# Predicted effects of sequence edits in a minibinder against an ArsR/SmtB family transcription factor

The target is an ArsR/SmtB family transcription factor from Bacillaceae.

Target sequence: MNTNSVLSNTLKTLQDPIRIKIIEILHSEFERREFISTKEEAINGFCPMDIAKILNEENYGVSNTKLSYHLKELRENQFIHLAKDGKRHFYVLKREGFDVLSNWMKQIYSG

Starting binder sequence: NEDEEEEEEAERLFKQRGFDSEEDMRRGMKFYKYMKSNPEMKGYSPKQIVLIIVIVFKILLRQ

Predicted starting complex, target first:
Amino acid sequence: MNTNSVLSNTLKTLQDPIRIKIIEILHSEFERREFISTKEEAINGFCPMDIAKILNEENYGVSNTKLSYHLKELRENQFIHLAKDGKRHFYVLKREGFDVLSNWMKQIYSG
Amino acid sequence: NEDEEEEEEAERLFKQRGFDSEEDMRRGMKFYKYMKSNPEMKGYSPKQIVLIIVIVFKILLRQ
Repeated sequence: MNTNSVLSNTLKTLQDPIRIKIIEILHSEFERREFISTKEEAINGFCPMDIAKILNEENYGVSNTKLSYHLKELRENQFIHLAKDGKRHFYVLKREGFDVLSNWMKQIYSG
Repeated sequence: NEDEEEEEEAERLFKQRGFDSEEDMRRGMKFYKYMKSNPEMKGYSPKQIVLIIVIVFKILLRQ
């Protein structure tokens, strides 16, 4: 029951420009972390305020309510998770959502 | 035509994201065309498709 519906849900999730931008934001910080030796301090991800700040600086016009909805959709589709660093909470990318995409893309080799 | 313009845009976007070698560009464009052929990708822009491919390459295929 779940194979085509899982991919369909994943693609529907990523079609939204705001959600794809959130992933881009988190992916940029992931790459920077690999080139900065101070791993795991607060730079593993972004708190909701940081994400909102970047989105609004780029004129996406996202309210806190809309942002919470987008983050919920991304969490439910396994693209992000809420990580904890002491008392601070940050969103980081999660591989499981991208595994759906990777498996689909690999079908080009299976014929 | 519109398909050629989209493919040229996708090639520029891949290059901007570090797909500089002929091999990387060939693989990226092969995945781009494969994904674009799926009806559920209707409404996706070249930028969105390229970003998905780049992220999958950098996060999962680098393991």

The structures and the changes in binding reported here are all computed; none has been measured.

## Step 1: Leu60 to Val

Checked in silico, Leu60 to Val looks like a binder upgrade, and the edited design becomes the incumbent. Position 60 lies near the end of the binder's helix 3. Leu60 touches target residues Arg95, Phe98, Asp99 and Ser102; the smaller Val60 keeps only Phe98 and Ser102. Binder Leu51 also loses target Ile20. Fewer contacts do not explain the predicted gain.

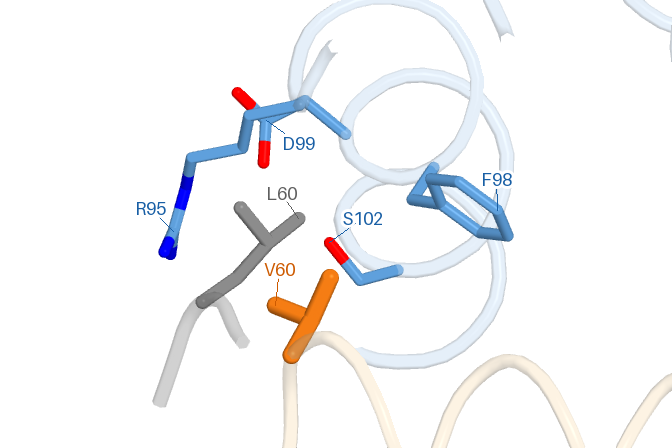
Close-up of Leu60 to Val, with target residues Arg95, Phe98, Asp99 and Ser102; the old side chain is gray, the new one orange and the target's residues blue. In every panel, a dashed line is a polar contact in that particular model; the text counts only contacts that most of the models share.

## Step 2: Met35 to Ile

For the Met35 to Ile variant, the interface with the target is predicted to be far worse, and the incumbent stays. Met35, in helix 2, rests against target Trp104 and Met105. With Ile35 the model cannot place the binder with confidence, so no new contacts can be read. One inference is that the shorter, branched side chain fills this hydrophobic patch less well than flexible Met.

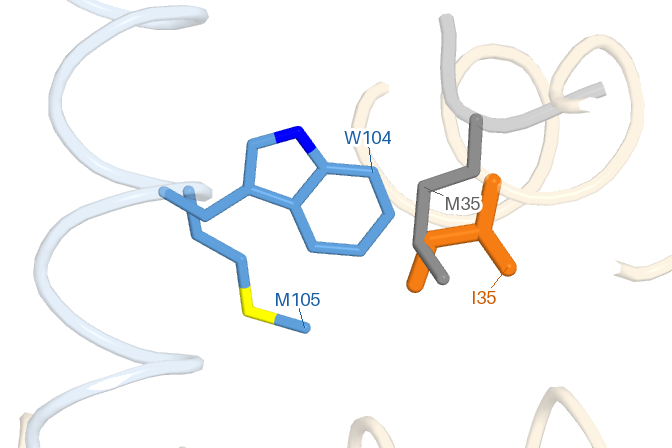
Close-up of Met35 to Ile, with target residues Trp104 and Met105.

## Step 3: Asn38 to His

Change: Asn38 to His. The predicted effect on the binder's hold on the target is neither tighter nor looser, so the edit is not carried forward. Position 38 is in the loop between helices 2 and 3, where Asn38 lies against target Trp104. His38 keeps that contact and adds a hydrogen bond to the same Trp. The extra bond brings no predicted benefit, and the contacts do not say why.

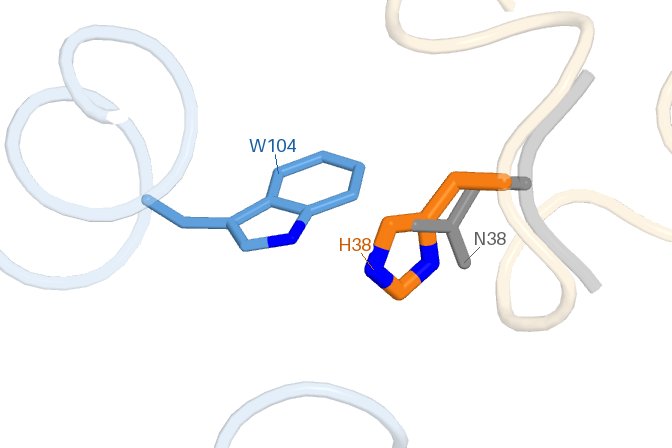
Close-up of Asn38 to His, with target residue Trp104.

## Step 4: Glu40 to Asp

The variant Glu40 to Asp, modelled against the target, shows no real change in affinity, and the incumbent remains in place. In the same loop, Glu40 makes only light contact with target Asn4, Leu7, Ser8 and Leu11; Asp40 settles against Leu11. Binder Tyr44 gains contact with Leu14 and a hydrogen bond to the backbone of Gln15, while Leu51 gains Glu24. The edit keeps the negative charge, which may be why so little changes.

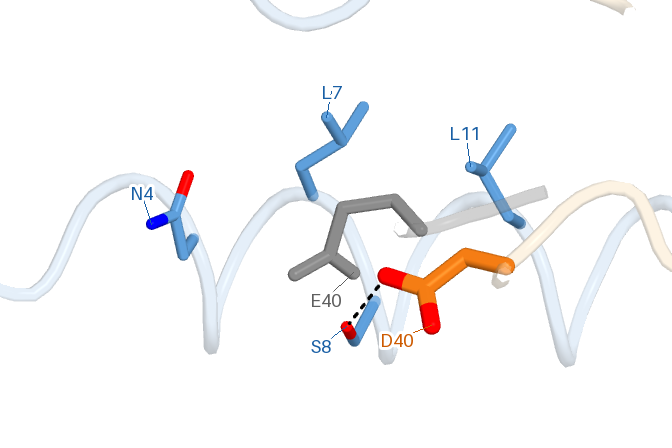
Close-up of Glu40 to Asp, with target residues Asn4, Leu7, Ser8 and Leu11.

## Step 5: Lys30 to Tyr

Checked in silico, Lys30 to Tyr looks like a binder downgrade, and the incumbent is kept. Lys30, in helix 2, only grazes target Tyr109. Tyr30 lies against Ile108 and hydrogen-bonds to its backbone. Binder Tyr44 and Leu51 gain contacts too, while Ile55 loses Ile23. The added contacts do not account for the predicted loss; the missing positive charge may matter more.

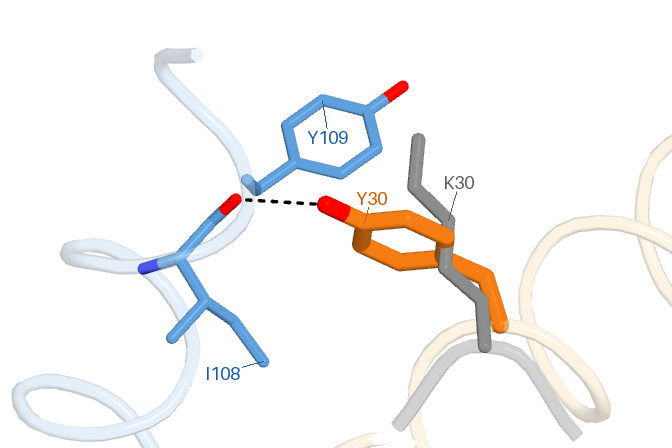
Close-up of Lys30 to Tyr, with target residues Ile108 and Tyr109.

## Step 6: Phe31 to Asn and Gln48 to Tyr

For the variant with Phe31 to Asn and Gln48 to Tyr, the interface with the target is predicted to be far worse, and neither edit is kept. In helix 2, Phe31 covers target Met105 and Tyr109; Asn31 has only a slight touch on Met105. In helix 3, Tyr48 keeps the hydrogen bond of Gln48 to the backbone of Gln15 and adds contact with that residue. Losing a hydrophobic ring at position 31 is a plausible cause, but the pair is not separated.

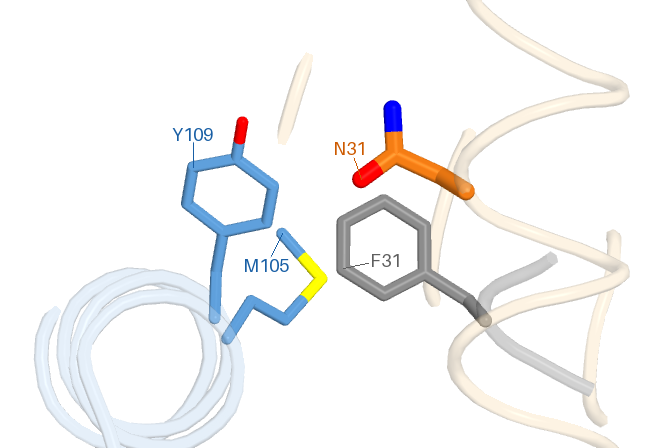
Close-up of Phe31 to Asn, with target residues Met105 and Tyr109.

## Step 7: Val56 to Ala

Change: Val56 to Ala. The predicted effect on the binder's hold on the target is much looser, so the incumbent stands. Val56, in helix 3, nestles against target Leu101, Ser102 and Met105. With Ala56 the modelled placement is too uncertain to read contacts from. The smaller side chain probably leaves this part of the interface underfilled.

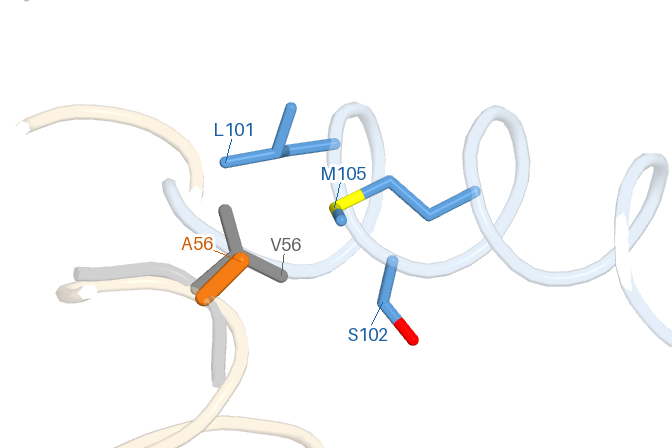
Close-up of Val56 to Ala, with target residues Leu101, Ser102 and Met105.

## Step 8: Asn38 to Val

The variant Asn38 to Val, modelled against the target, shows a loss in affinity, and Asn38 is retained. Val38 still touches target Trp104, as Asn38 does. Elsewhere, binder Arg27 gains Tyr109, Glu40 gains Leu11 and Tyr44 gains Leu14, while Ile55 loses Ile23. These contacts do not explain the predicted loss.

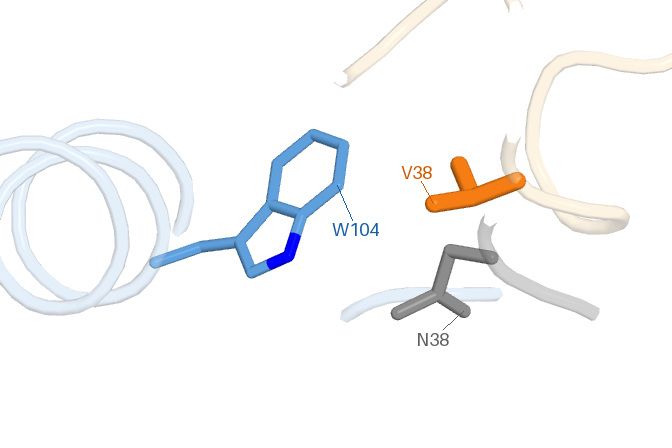
Close-up of Asn38 to Val, with target residue Trp104.

## Step 9: Gln48 to Arg and Ile59 to Val

Checked in silico, Gln48 to Arg together with Ile59 to Val looks like a severe binder downgrade, and the incumbent is unchanged. Both positions are in helix 3. Arg48 keeps the hydrogen bond to the backbone of target Gln15 and adds contact there. Val59 holds His27 and Phe98 but loses the Ile23 contact of Ile59. Binder Tyr44 also loses Leu11. The shorter side chain at 59 may contribute, though the two edits cannot be told apart.

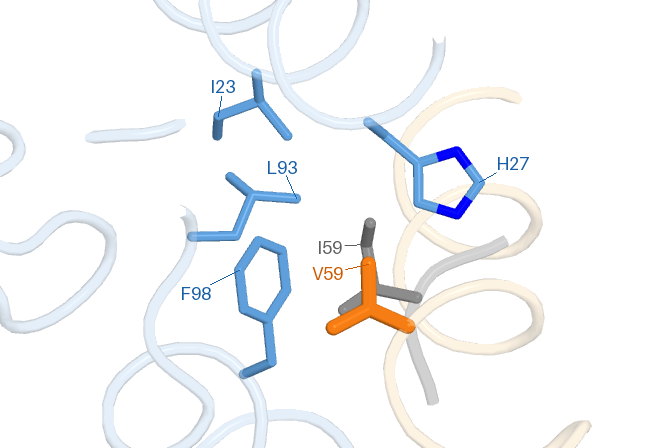
Close-up of Ile59 to Val, with target residues Ile23, His27, Leu93 and Phe98.

## Step 10: Ile53 to Leu

For the Ile53 to Leu variant, the interface with the target is predicted to be far worse, and Ile53 stays. This helix 3 residue rests against target Met105. With Leu53 the model gives no dependable placement, so the new contacts are unknown. Leu matches Ile in size and hydrophobicity, so the shape of the side chain may be what counts here.

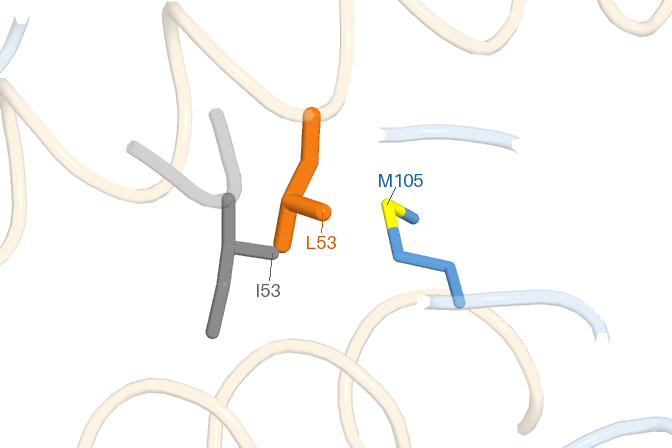
Close-up of Ile53 to Leu, with target residue Met105.

## Step 11: Asn38 to Tyr and Ile55 to Ser

Change: Asn38 to Tyr with Ile55 to Ser. The predicted effect on the binder's hold on the target is much looser, and both edits are dropped. Tyr38 keeps target Trp104 and adds a hydrogen bond to it. In helix 3, Ile55 touches Ile20, Ile23 and Phe98, whereas Ser55 keeps only Phe98. Putting a small polar side chain in a hydrophobic setting may be costly, but the edits are not tested apart.

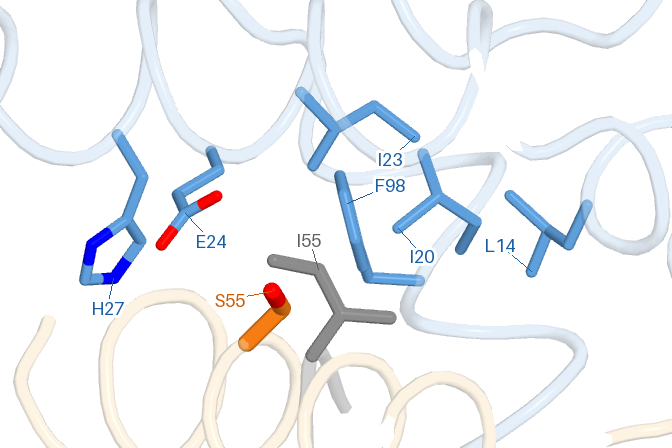
Close-up of Ile55 to Ser, with target residues Leu14, Ile20, Ile23, Glu24, His27 and Phe98.

## Step 12: Val60 to Gly

The variant Val60 to Gly, modelled against the target, shows no real change in affinity, so Val60 stays in the incumbent. The contacts of Val60 with target Phe98 and Ser102 disappear, and the backbone of Gly60 hydrogen-bonds to Arg95. Binder Glu40 gains a hydrogen bond and contact with Ser8, while Ile55 loses Ile23. The side chain at this position may simply contribute little.

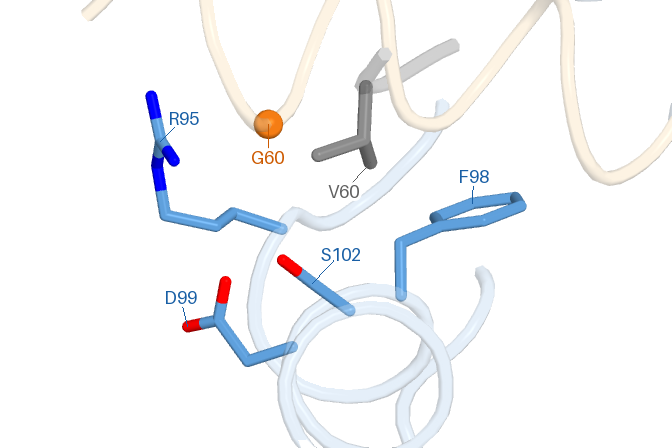
Close-up of Val60 to Gly, with target residues Arg95, Phe98, Asp99 and Ser102.

## Step 13: Lys30 to His and Tyr34 to Ile

Checked in silico, Lys30 to His with Tyr34 to Ile looks like a binder downgrade, and the incumbent is retained. Both residues are in helix 2. His30 makes only faint contact with target Ile108, in place of the faint Lys30 contact with Tyr109. Ile34 still meets Ile108, as Tyr34 does. Weakening the positive charge at 30 may hurt, but the edits are not separated.

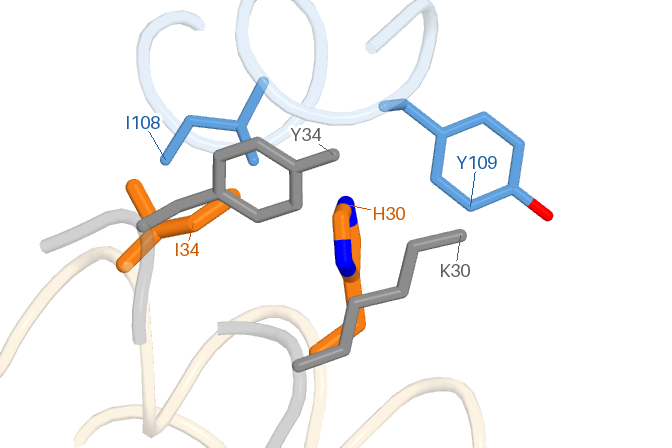
Close-up of Tyr34 to Ile and Lys30 to His, with target residues Ile108 and Tyr109.

## Step 14: Tyr34 to Glu and Ile59 to Met

For the variant with Tyr34 to Glu and Ile59 to Met, the interface with the target is predicted to be better, and the pair enters the new incumbent. Glu34 keeps contact with target Ile108. Met59 trades Ile23 and His27 for Leu93, while holding Phe98. Binder Arg27 gains Tyr109 and Glu40 gains Ser8. Met's longer, flexible side chain may help it reach Leu93, but the gain belongs to the pair.

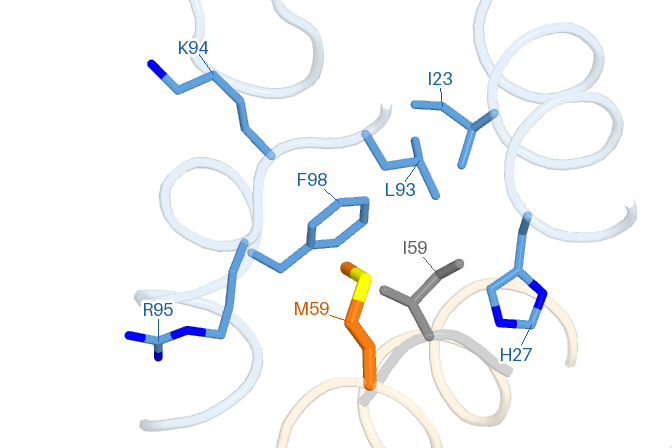
Close-up of Ile59 to Met, with target residues Ile23, His27, Leu93, Lys94, Arg95 and Phe98.

## Step 15: Glu40 to Leu and Leu51 to Gln

Change: Glu40 to Leu with Leu51 to Gln. The predicted effect on the binder's hold on the target is looser, and the incumbent holds. Leu40 swaps the hydrogen bond and contact with target Ser8 for contact with Leu7. In helix 3, Gln51 keeps Ile20, loses Glu24 and hydrogen-bonds to the backbone of Leu14 and Gln15. Lost polarity at 40 and lost hydrophobicity at 51 are both possible causes.

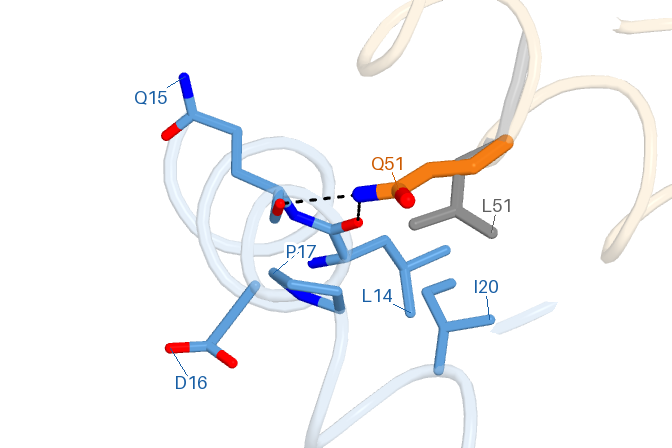
Close-up of Leu51 to Gln, the old binder laid onto the new pose, with target residues Leu14, Gln15, Asp16, Pro17 and Ile20.

## Step 16: Asn38 to His

The variant Asn38 to His, now modelled in the newer incumbent, shows a loss in affinity, and Asn38 stays. His38 touches target Trp104 but this time forms no hydrogen bond with it. Binder Lys30 gains Tyr109 and Met59 gains His27. The contacts leave the predicted loss unexplained.

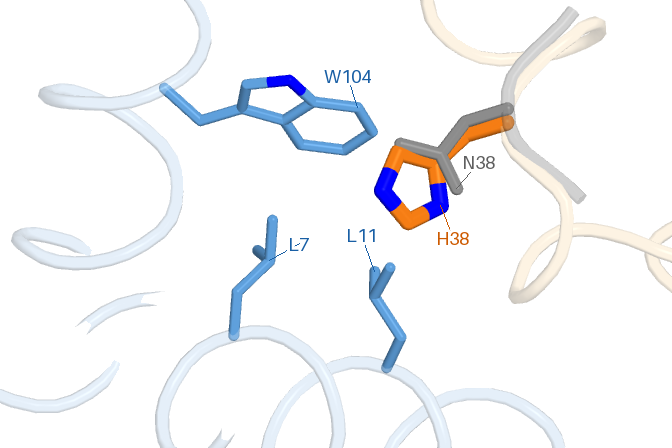
Close-up of Asn38 to His, with target residues Leu7, Leu11 and Trp104.

## Step 17: Leu51 to Tyr

Checked in silico, Leu51 to Tyr looks like a severe binder downgrade, and the incumbent is left as it is. Tyr51 keeps target Ile20 but loses Glu24. Around it, binder Lys30 loses Ile108, and Tyr44 gives up Leu14 and its hydrogen bond to the backbone of Gln15. The larger ring may be too bulky for this position.

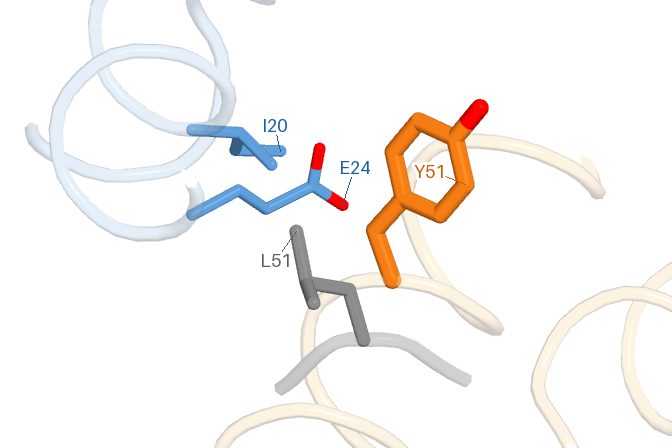
Close-up of Leu51 to Tyr, with target residues Ile20 and Glu24.

## Step 18: Phe31 to Tyr

For the Phe31 to Tyr variant, the interface with the target is predicted to be better, and the edit is carried forward. Tyr31 touches the same target residues as Phe31: Met105, Ile108 and Tyr109. Binder Met35 gains Ile108, while Tyr44 loses Leu14. Tyr keeps the aromatic ring and adds a polar hydroxyl, which may suit a site that is only partly hydrophobic.

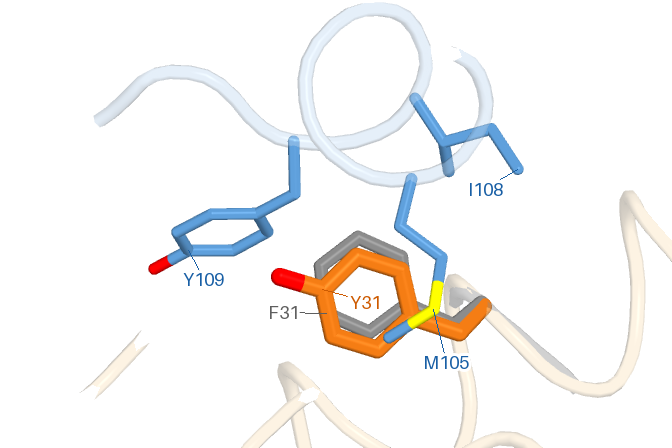
Close-up of Phe31 to Tyr, with target residues Met105, Ile108 and Tyr109.

## The best design

The last incumbent is the best design overall, and its predicted binding is far better than that of the start. It carries Phe31 to Tyr, Tyr34 to Glu, Ile59 to Met and Leu60 to Val.

Final binder sequence: NEDEEEEEEAERLFKQRGFDSEEDMRRGMKYYKEMKSNPEMKGYSPKQIVLIIVIVFKMVLRQ

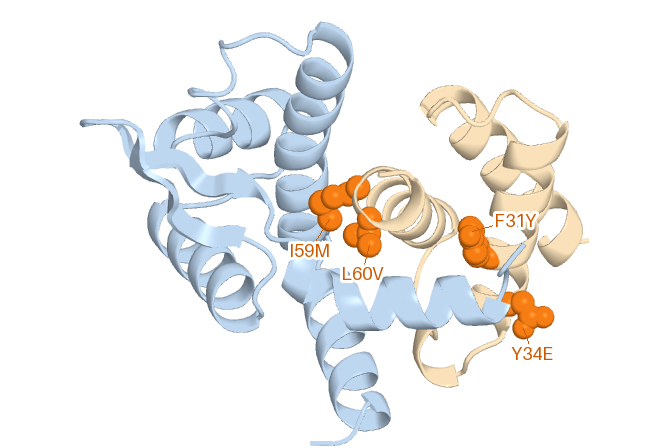
The whole final complex, with the target pale blue, the binder pale orange and the side chains that differ from the start shown as orange spheres.

## What this target wants from a binder

The predictions favor a closely fitted hydrophobic face on the binder's helices 2 and 3. Met35, Ile53 and Val56 meet the target around Leu101 to Met105, and even modest changes of shape or size there are predicted to be very costly. Leu51, beside target Ile20 and Glu24, is best left as a mid-sized hydrophobic residue: Tyr fails badly in the model, and Gln does worse in a paired edit. Ile55 probably needs to stay hydrophobic, although its only test was also paired.

Position 31 favors an aromatic side chain, with Tyr predicted to beat Phe against Met105, Ile108 and Tyr109. Lys30 is best kept, since Tyr lowers predicted binding and His does so alongside another edit. Glu34 and Met59 are favored together, with their separate shares unknown.

In the loop, Asn38 is the safest choice beside Trp104; no replacement improves the prediction, even when it adds a hydrogen bond. An acidic residue suits position 40, where Asp is about equal to Glu. Gln48 can keep its bond to the backbone of Gln15, as its replacements appear only in losing pairs. Position 60 is forgiving: Val is preferred to Leu, and Gly roughly matches Val. Above all, added contacts alone are a poor guide to predicted gains.